A binder for this site on a HigA-family antidote protein from Chloroflexota had a mixed surface to cover. Leucine, valine and phenylalanine side chains lay among aspartates, glutamates and arginines, so burying the greasy parts also meant finding partners for the charges or leaving them room for water.

The target sequence: MVDRKQTRTYPYCPDYATPPGYVLQDHIEAKGLTPVEFARKHSLATELIEGVIAGSAPIDEELAAIFGSEFSLEASFWLRAEADYRRRLEQKATNAAAD

The starting design, a 94-residue minibinder: SINNLSPREIAEIILGDPELSEALSRFMSDPESPEDIDRLLELFKRHPELRQYAEALATYKANIGGSEEERKIAKAGFRTLQFLYEMVPSFKNQ

This is the structural model for those sequences.
């Protein structure tokens, strides 16, 4: 999306389901860590953290608690973001199945 | 300060406050406007359910003019507000 002064005749409306892992990645980076370093700090598999960032692994209650302990965003934020992401994915699947 | 509201319930809070809805949209359109940032911060105070988003905005404000490391912190704050904005489907058609 271009910087927001509308110069186009057709509106942008990407129905993009942004995984909550984008929030995680930015917060890990803000701490000066890589995903590998963050995973090691919390005794988590690197592939799990990379999966959350990519949207291929879910944020469950245990991960949300870990993220809430590390960042200012509490566990409830992470679970809400995950629920919204799943809802948007389900809506996309329903739309694709419908004529 | 745990809050278990669903994304739909959060969106309903925003849509139920037209001043907040407009302030969030203005912020997303011009995120470096000090007046729009301060307005949105003030309006968040009406809604304890949105405290974490208010904190994200305060973090963004405090860090957008800073060093490279502070700008990473600001980016994280902005991303959090982008998620709030995206929970409100009607904004996507603007």
């Amino acid at each position: 999306m271009v910087d927001r002064k509308q110069t186009r005749t057709y509106p942008y409306c990407p129905d993009y389901a942004t995984p909550p892992g984008y929030v995680l990645q930015d917060h890990i980076e803000a701490k000066g860590l890589t995903p590998v370093e963050f995973a090691r700090k919390h005794s988590l598999a690197t592939e799990l953290i990379e999966g959350v960032i990519a949207g291929s692994a879910p944020i469950d209650e245990e991960l949300a608690a870990i993220f809430g302990s590390e960042f200012s965003l509490e566990a409830s934020f992470w679970l809400r973001a995950e629920a919204d992401y799943r809802r948007r994915l389900e809506q996309k699947a329903t739309n694709a199945a419908a004529d | 300060s745990i809050n278990n509201l669903s994304p739909r319930e959060i969106a309903e809070i925003i849509l139920g406050d037209p001043e907040l809805s407009e302030a969030l949209s203005r912020f997303m359109s011009d995120p470096e406007s000090p007046e729009d940032i301060d307005r949105l911060l003030e309006l968040f105070k009406r809604h304890p359910e949105l405290r974490q988003y208010a904190e994200a905005l305060a973090t963004y404000k405090a860090n957008i003019g800073g060093s490279e490391e502070e700008r990473k912190i600001a980016k994280a704050g902005f991303r959090t507000l982008q998620f709030l904005y995206e929970m409100v489907p009607s904004f996507k058609n603007q």

Every structure and binding outcome here came from computation, with nothing measured. In the starting model, the binder's fifth helix lay across target Val23, Asp26 and Phe77, its fourth helix met Leu73 and Glu74, and its N-terminal stretch gathered around Arg80.

The first step combined Asn3Trp, Ala76Arg and Met87Gln, and the variant was predicted to bind far less tightly than the starting design. Binder Ala76 had rested against target Asp26 and His27, while Asn3 and Met87 both met Arg80. Afterwards the model could not place the binder reliably. Arginine may have been too large for alanine's spot, though any of the edits could have contributed.

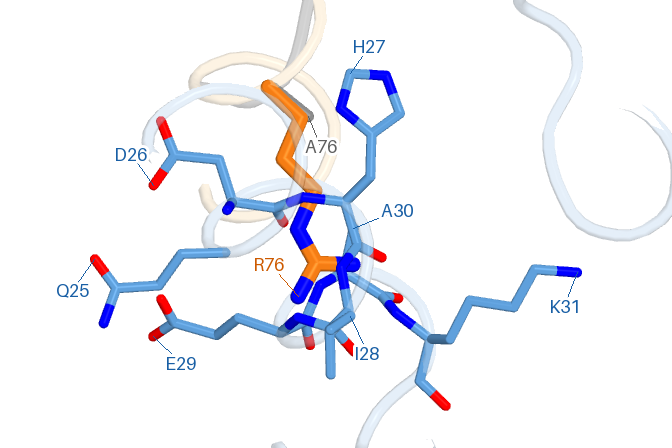
Ala76Arg laid onto the earlier pose near target Asp26, His27 and Ala30, with the old side chain gray, the new one orange and the target's residues blue. The close-ups each come from a single predicted structure, whose polar contacts are dashed; the text goes by what most predictions agree on, which may be fewer bonds.

Modelled with the target, the next variant, Ile2Leu with Asn3Ser and Ser33Asn, seemed a weaker binder. Binder Ser3 kept the backbone hydrogen bonds to target Ser76 and Arg80 and added bonds to Glu74 and Ser76. The other two positions stayed clear of the target, so the contacts did not explain the loss.

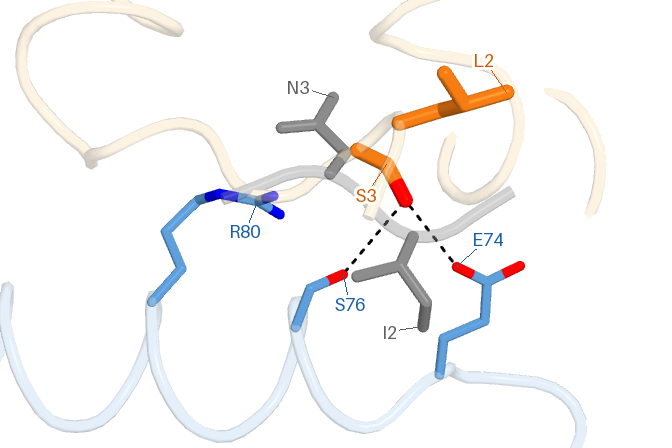
Asn3Ser and Ile2Leu, shown with target Glu74, Ser76 and Arg80.

Ala76Lys, Lys92Leu and Gln94Met gave a far weaker predicted binder than the running best. No dependable pose emerged. Binder Lys92 had only grazed target Tyr12 and Cys13, and Gln94 had no lasting contact, which cast suspicion on another long side chain at 76, despite the acidic target Asp26 nearby.

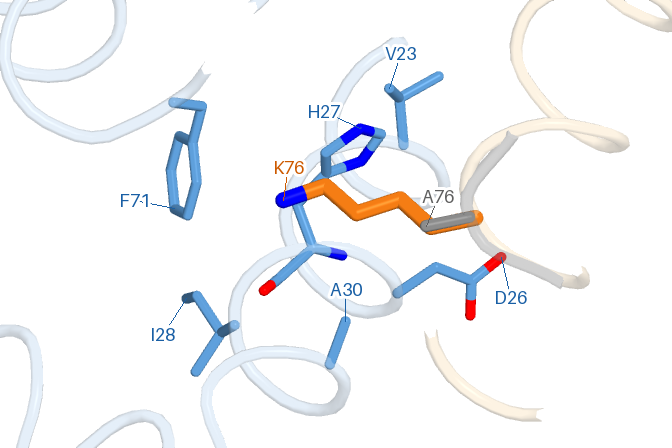
Ala76Lys laid onto the earlier pose beside target Val23, Asp26, His27 and Ala30.

With Ile10Trp, Ser29Trp and Tyr53Gln, binding was expected to be much looser. Binder Ile10 had leaned on target Arg80, Tyr53 had touched Phe77 and hydrogen-bonded to Arg80, and Ser29 had brushed Arg4. The binder's placement became uncertain, perhaps from added bulk, perhaps from losing a ring that served both a greasy and a polar neighbour.

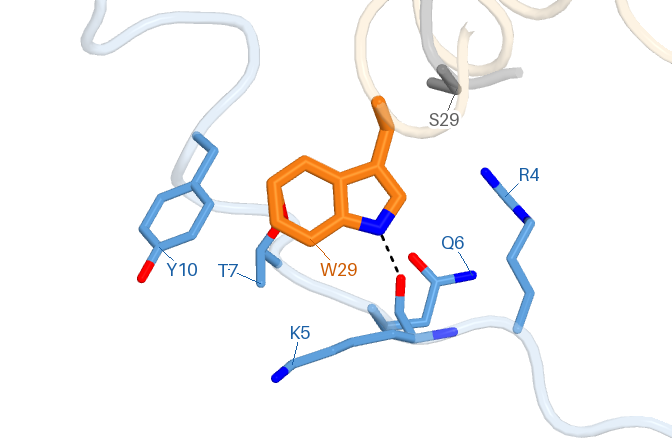
Ser29Trp near target Arg4, Lys5, Gln6, Thr7 and Tyr10.

The Ser1Asn, Asn3Gln and Gln52Thr variant looked weaker in the modelled complex. Binder Gln52 had lain against target Leu73 and Glu74 and hydrogen-bonded to the Glu74 backbone, whereas threonine hardly reached either. Gln3 lost the backbone bonds to Ser76 and Arg80, and position 1 remained uninvolved. Either loosened attachment could have mattered.

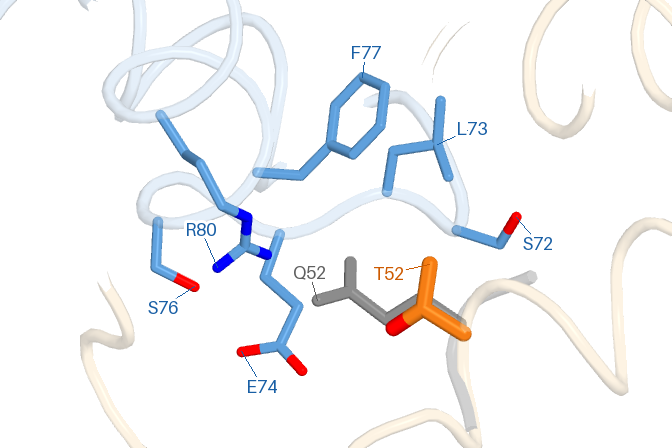
Gln52Thr with target Leu73, Glu74, Phe77 and Arg80.

Leu5Arg, Gln52Asn and Tyr53Met made a much poorer binder by prediction. Binder positions 52 and 53 let go of the target, and Arg5 skimmed Phe77 instead of bonding to Arg80 through its backbone. The pose shifted, pulling binder Ile10 off Arg80 and Pro7 off Asp84. New contacts, including a hydrogen bond from binder Thr80 to target His27, apparently did not compensate.

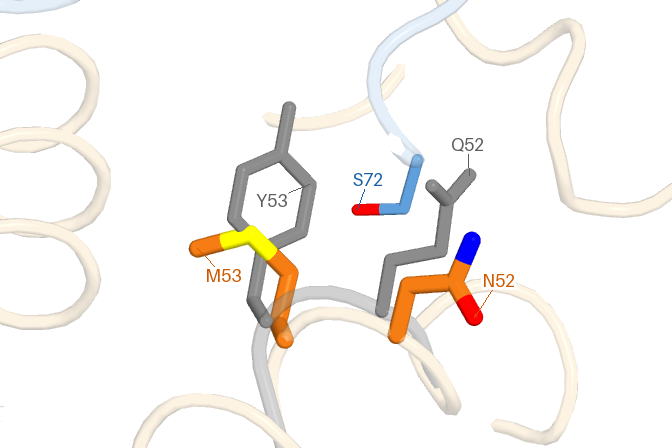
Gln52Asn and Tyr53Met near target Ser72, with the old binder laid onto the new pose.

Next came Asn3Tyr, Lys75Gln and Glu86Ser, predicted to bind far less tightly. Binder Lys75 had formed a salt bridge with target Asp26, and Glu86 had paired with Arg88 and hydrogen-bonded to Thr18. Neutral replacements cannot make those charge pairs, which may be why no trustworthy pose remained, although the tyrosine at 3 could also have interfered.

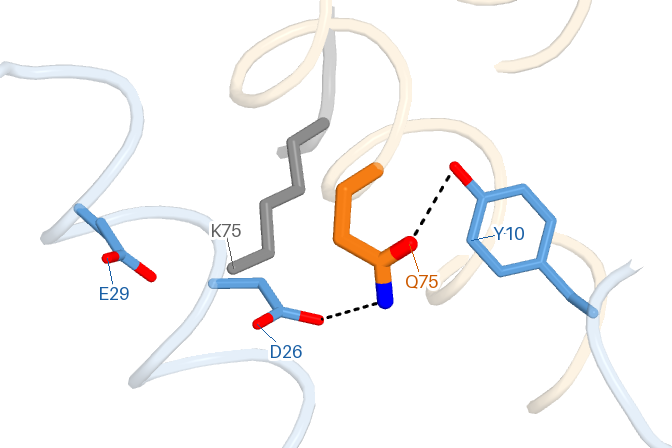
Lys75Gln with target Tyr10, Asp26 and Glu29.

In the model, Pro7Lys, Met87Ile and Lys92Leu together seemed much weaker than the running best. Binder Pro7 had sat against target Arg80 and Asp84. Lysine gained a salt bridge to Asp84 but brought its positive charge close to Arg87 and Arg88. Binder Ile87 lost methionine's contact with Arg80, Leu92 touched nothing steadily, and the pose moved. A salt bridge may be worth little amid like charges.

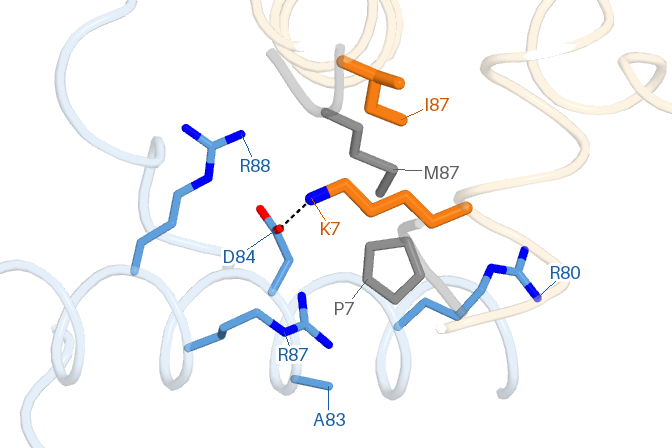
Pro7Lys and Met87Ile with target Arg80, Asp84, Arg87 and Arg88.

Gln52Asp alone yielded a stronger predicted binder, and it became the running best. The aspartate kept contact with target Leu73 but lost the backbone hydrogen bond and sat near the like-charged Glu74, hardly an obvious improvement. The pose shifted, however, letting binder Ser90 reach target Arg87 and Arg88 and settling Arg79 against Asp26, while binder Tyr53 lost its bond to target Arg80 and Met87 slipped off it. The benefit may have come from this reseating.

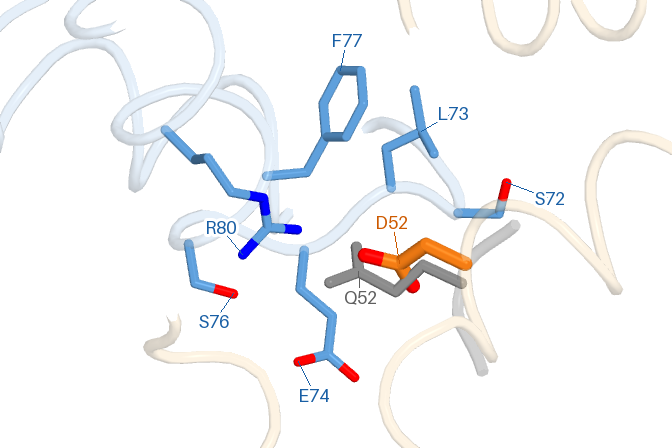
Gln52Asp with target Ser72, Leu73, Glu74 and Phe77.

Adding Leu5Phe, Ala76Gly and Tyr85Phe was expected to loosen binding greatly. The model no longer settled on a pose. Binder Leu5 and Tyr85 had made only glancing contact, with target Arg80 and Pro11 respectively. Glycine at 76 removed the methyl group facing Asp26 and His27 and tends to destabilize helices, making it a plausible culprit.

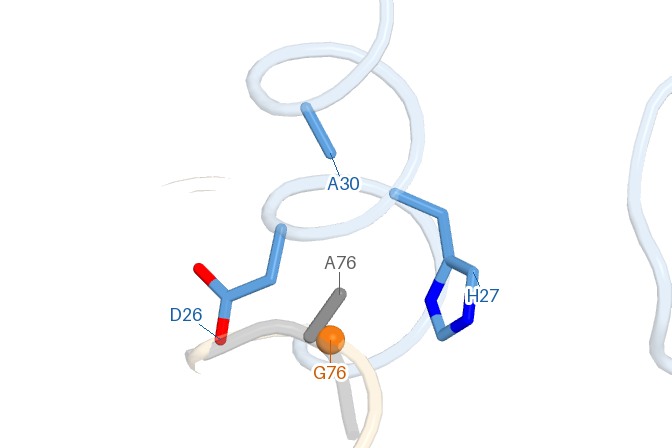
Ala76Gly laid onto the earlier pose beside target Asp26, His27 and Ala30.

The modelled complex with Ser21Phe, Glu55Lys and Ala56Ser suggested stronger binding, and all three edits were carried forward. None of these binder positions had held a steady contact. Now Lys55 hydrogen-bonded to the backbone of target Ser72, Ser56 brushed Leu73 and Phe21 grazed Tyr10, though binder Ser90 came off Arg88. The gain could not be assigned to one edit.

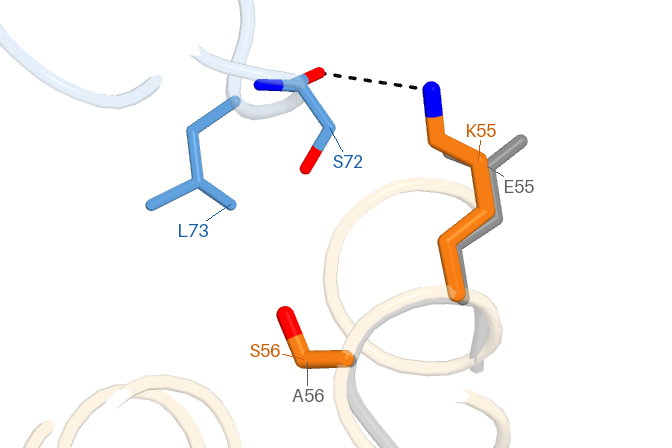
Glu55Lys and Ala56Ser with target Ser72 and Leu73.

The Leu5Ala variant was, by prediction, no different from the running best and was not kept. Binder position 5 bonded to target Arg80 through its backbone, which alanine did equally well, and the bond from binder Tyr53 to Arg80 returned. The leucine side chain seemed dispensable.

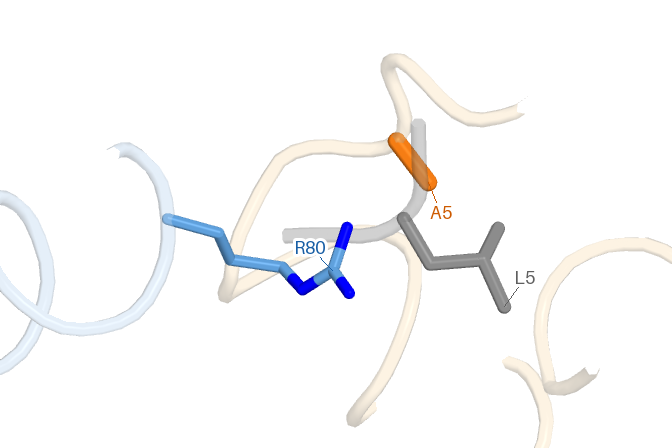
Leu5Ala beside target Arg80.

Ala54Arg, Thr80Val and Pro89Met were predicted to tighten binding, giving a new running best. Only binder position 80 touched the target, meeting Leu73 and Phe77 before and after. Valine has threonine's shape with a methyl in place of the hydroxyl, which should suit those greasy neighbours. Binder Tyr53 also regained target Arg80, and Phe83 met Thr18. The edits at 54 and 89 may have helped indirectly.

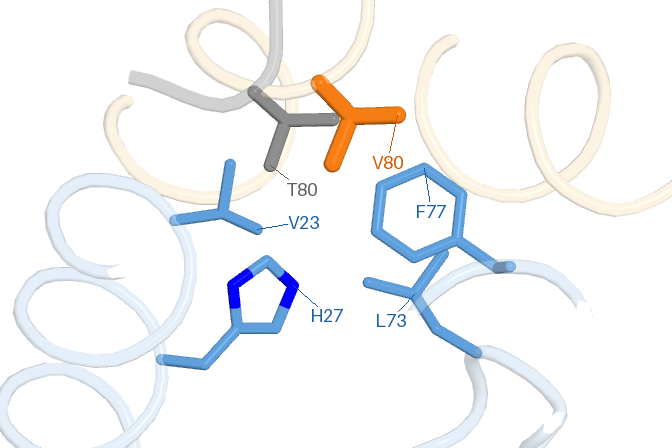
Thr80Val among target Val23, His27, Leu73 and Phe77.

Leu5Phe, Asp52Glu and Val80Ala appeared to weaken binding in the model. Binder Asp52 had by now acquired a hydrogen bond to the backbone of target Glu74. Glutamate lost that bond and the Leu73 contact while keeping the like-charge encounter. Binder Ala80 still touched Leu73 and Phe77, with less side chain to bury, and Phe5 kept its backbone bond. Binder Lys75 also lost a salt bridge to target Glu29.

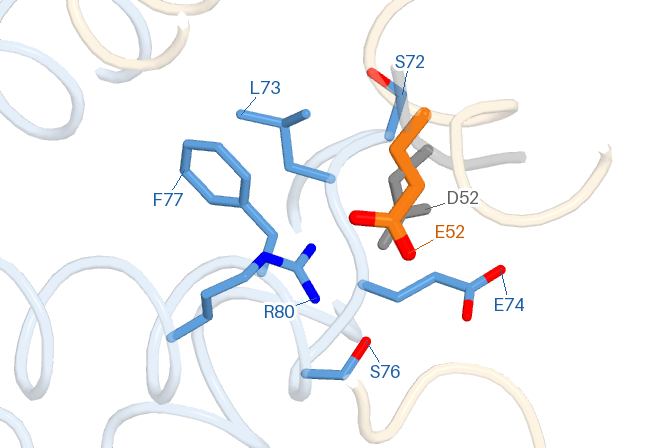
Asp52Glu with target Ser72, Leu73, Glu74 and Phe77.

Lys55Leu left predicted binding about where it was, so lysine stayed. In the running best, binder Lys55 no longer held the target steadily, and neither did leucine, although Asp52 eased away from target Glu74. The earlier bond to Ser72 was apparently not essential.

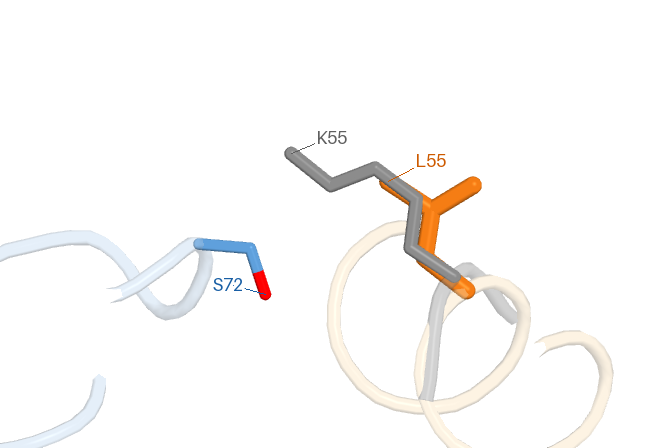
Lys55Leu near target Ser72.

The Leu5Arg, Pro7Thr and Asp52Ala variant was expected to bind less tightly than the running best. Binder Arg5 again lacked the backbone bond to target Arg80, perhaps because two arginines repel. Thr7 kept Arg80 and Asp84 but lost proline's contact with Ala83, and Ala52 retained only a light touch on Leu73. Binder Tyr53 lost its Arg80 bond as well, while Tyr85 picked up target Tyr12.

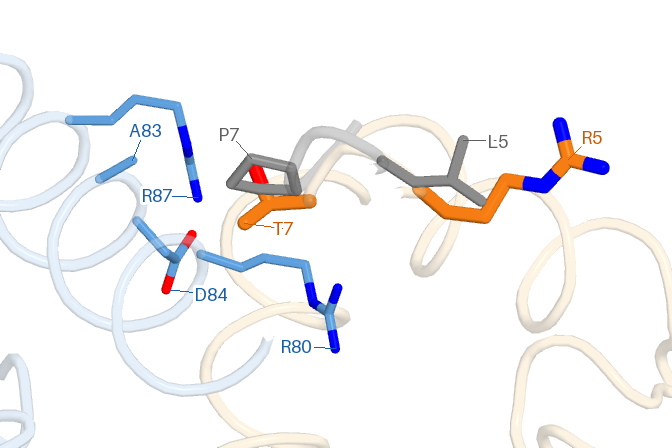
Pro7Thr and Leu5Arg with target Arg80, Ala83, Asp84 and Arg87.

Modelled in complex, Gln82Trp seemed no different as a binder and was left behind. Binder position 82 traded a faint contact with target Tyr10 for one with Tyr12, so the large ring apparently found little to bury itself against.

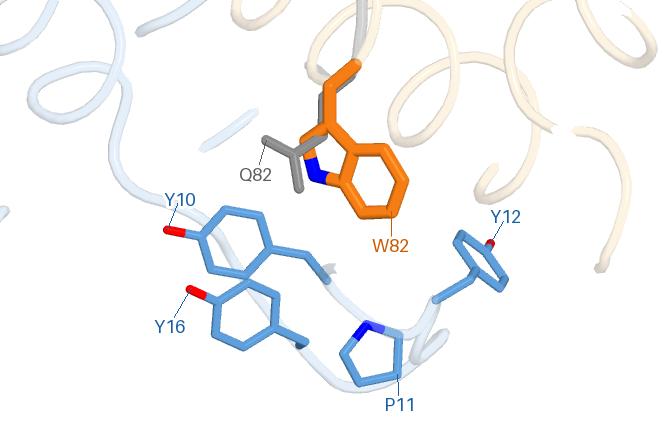
Gln82Trp near target Tyr10, Pro11, Tyr12 and Tyr16.

Ile73Glu also matched the running best in predicted binding and was not adopted. Both side chains rested on target Ala30, which binder Lys72 now reached too. The position seemed exposed enough to accept a charge.

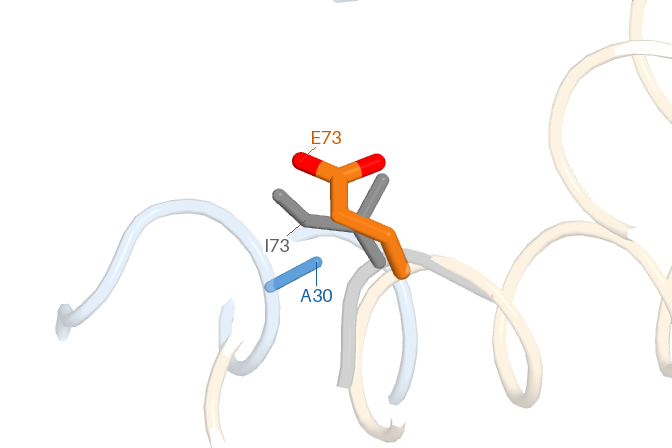
Ile73Glu beside target Ala30.

The best design overall carried Ser21Phe, Gln52Asp, Ala54Arg, Glu55Lys, Ala56Ser, Thr80Val and Pro89Met. It was predicted to bind far better than the start, with a confidently modelled interface.

The final sequence: SINNLSPREIAEIILGDPELFEALSRFMSDPESPEDIDRLLELFKRHPELRDYRKSLATYKANIGGSEEERKIAKAGFRVLQFLYEMVMSFKNQ

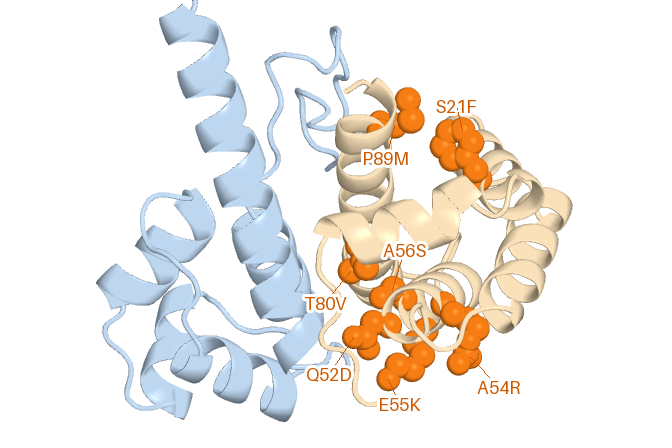
The whole final complex, with the target pale blue, the binder pale orange and the side chains that differ from the start as orange spheres.

For this target, the predictions favored a greasy centre flanked by matched charges. Binder Val80 covered target Leu73 and Phe77, Phe83 lay among Pro20, Val23 and Ala81, and Tyr53 linked Phe77 to Arg80. Around them, basic side chains at binder 75 and 79 met target Asp26, Arg51 met Glu74, and acidic Glu86 met Arg88, though none of these residues was tested alone. Target Arg80 was held by the binder's backbone at 3 and 5 and by nonpolar Pro7 and Ile10. At binder 52 the predictions favored aspartate, the only edit to improve them by itself.

The models argued for keeping a small alanine at binder 76 and against positive charges at 5 or 7 near the target's arginines, bulky rings at 3 or 10, and removing Tyr53 or the salt bridges, with the caveat that each warning came from combined edits. Binder positions 55, 73 and 82 tolerated the substitutions tried, but offered no predicted gain in return.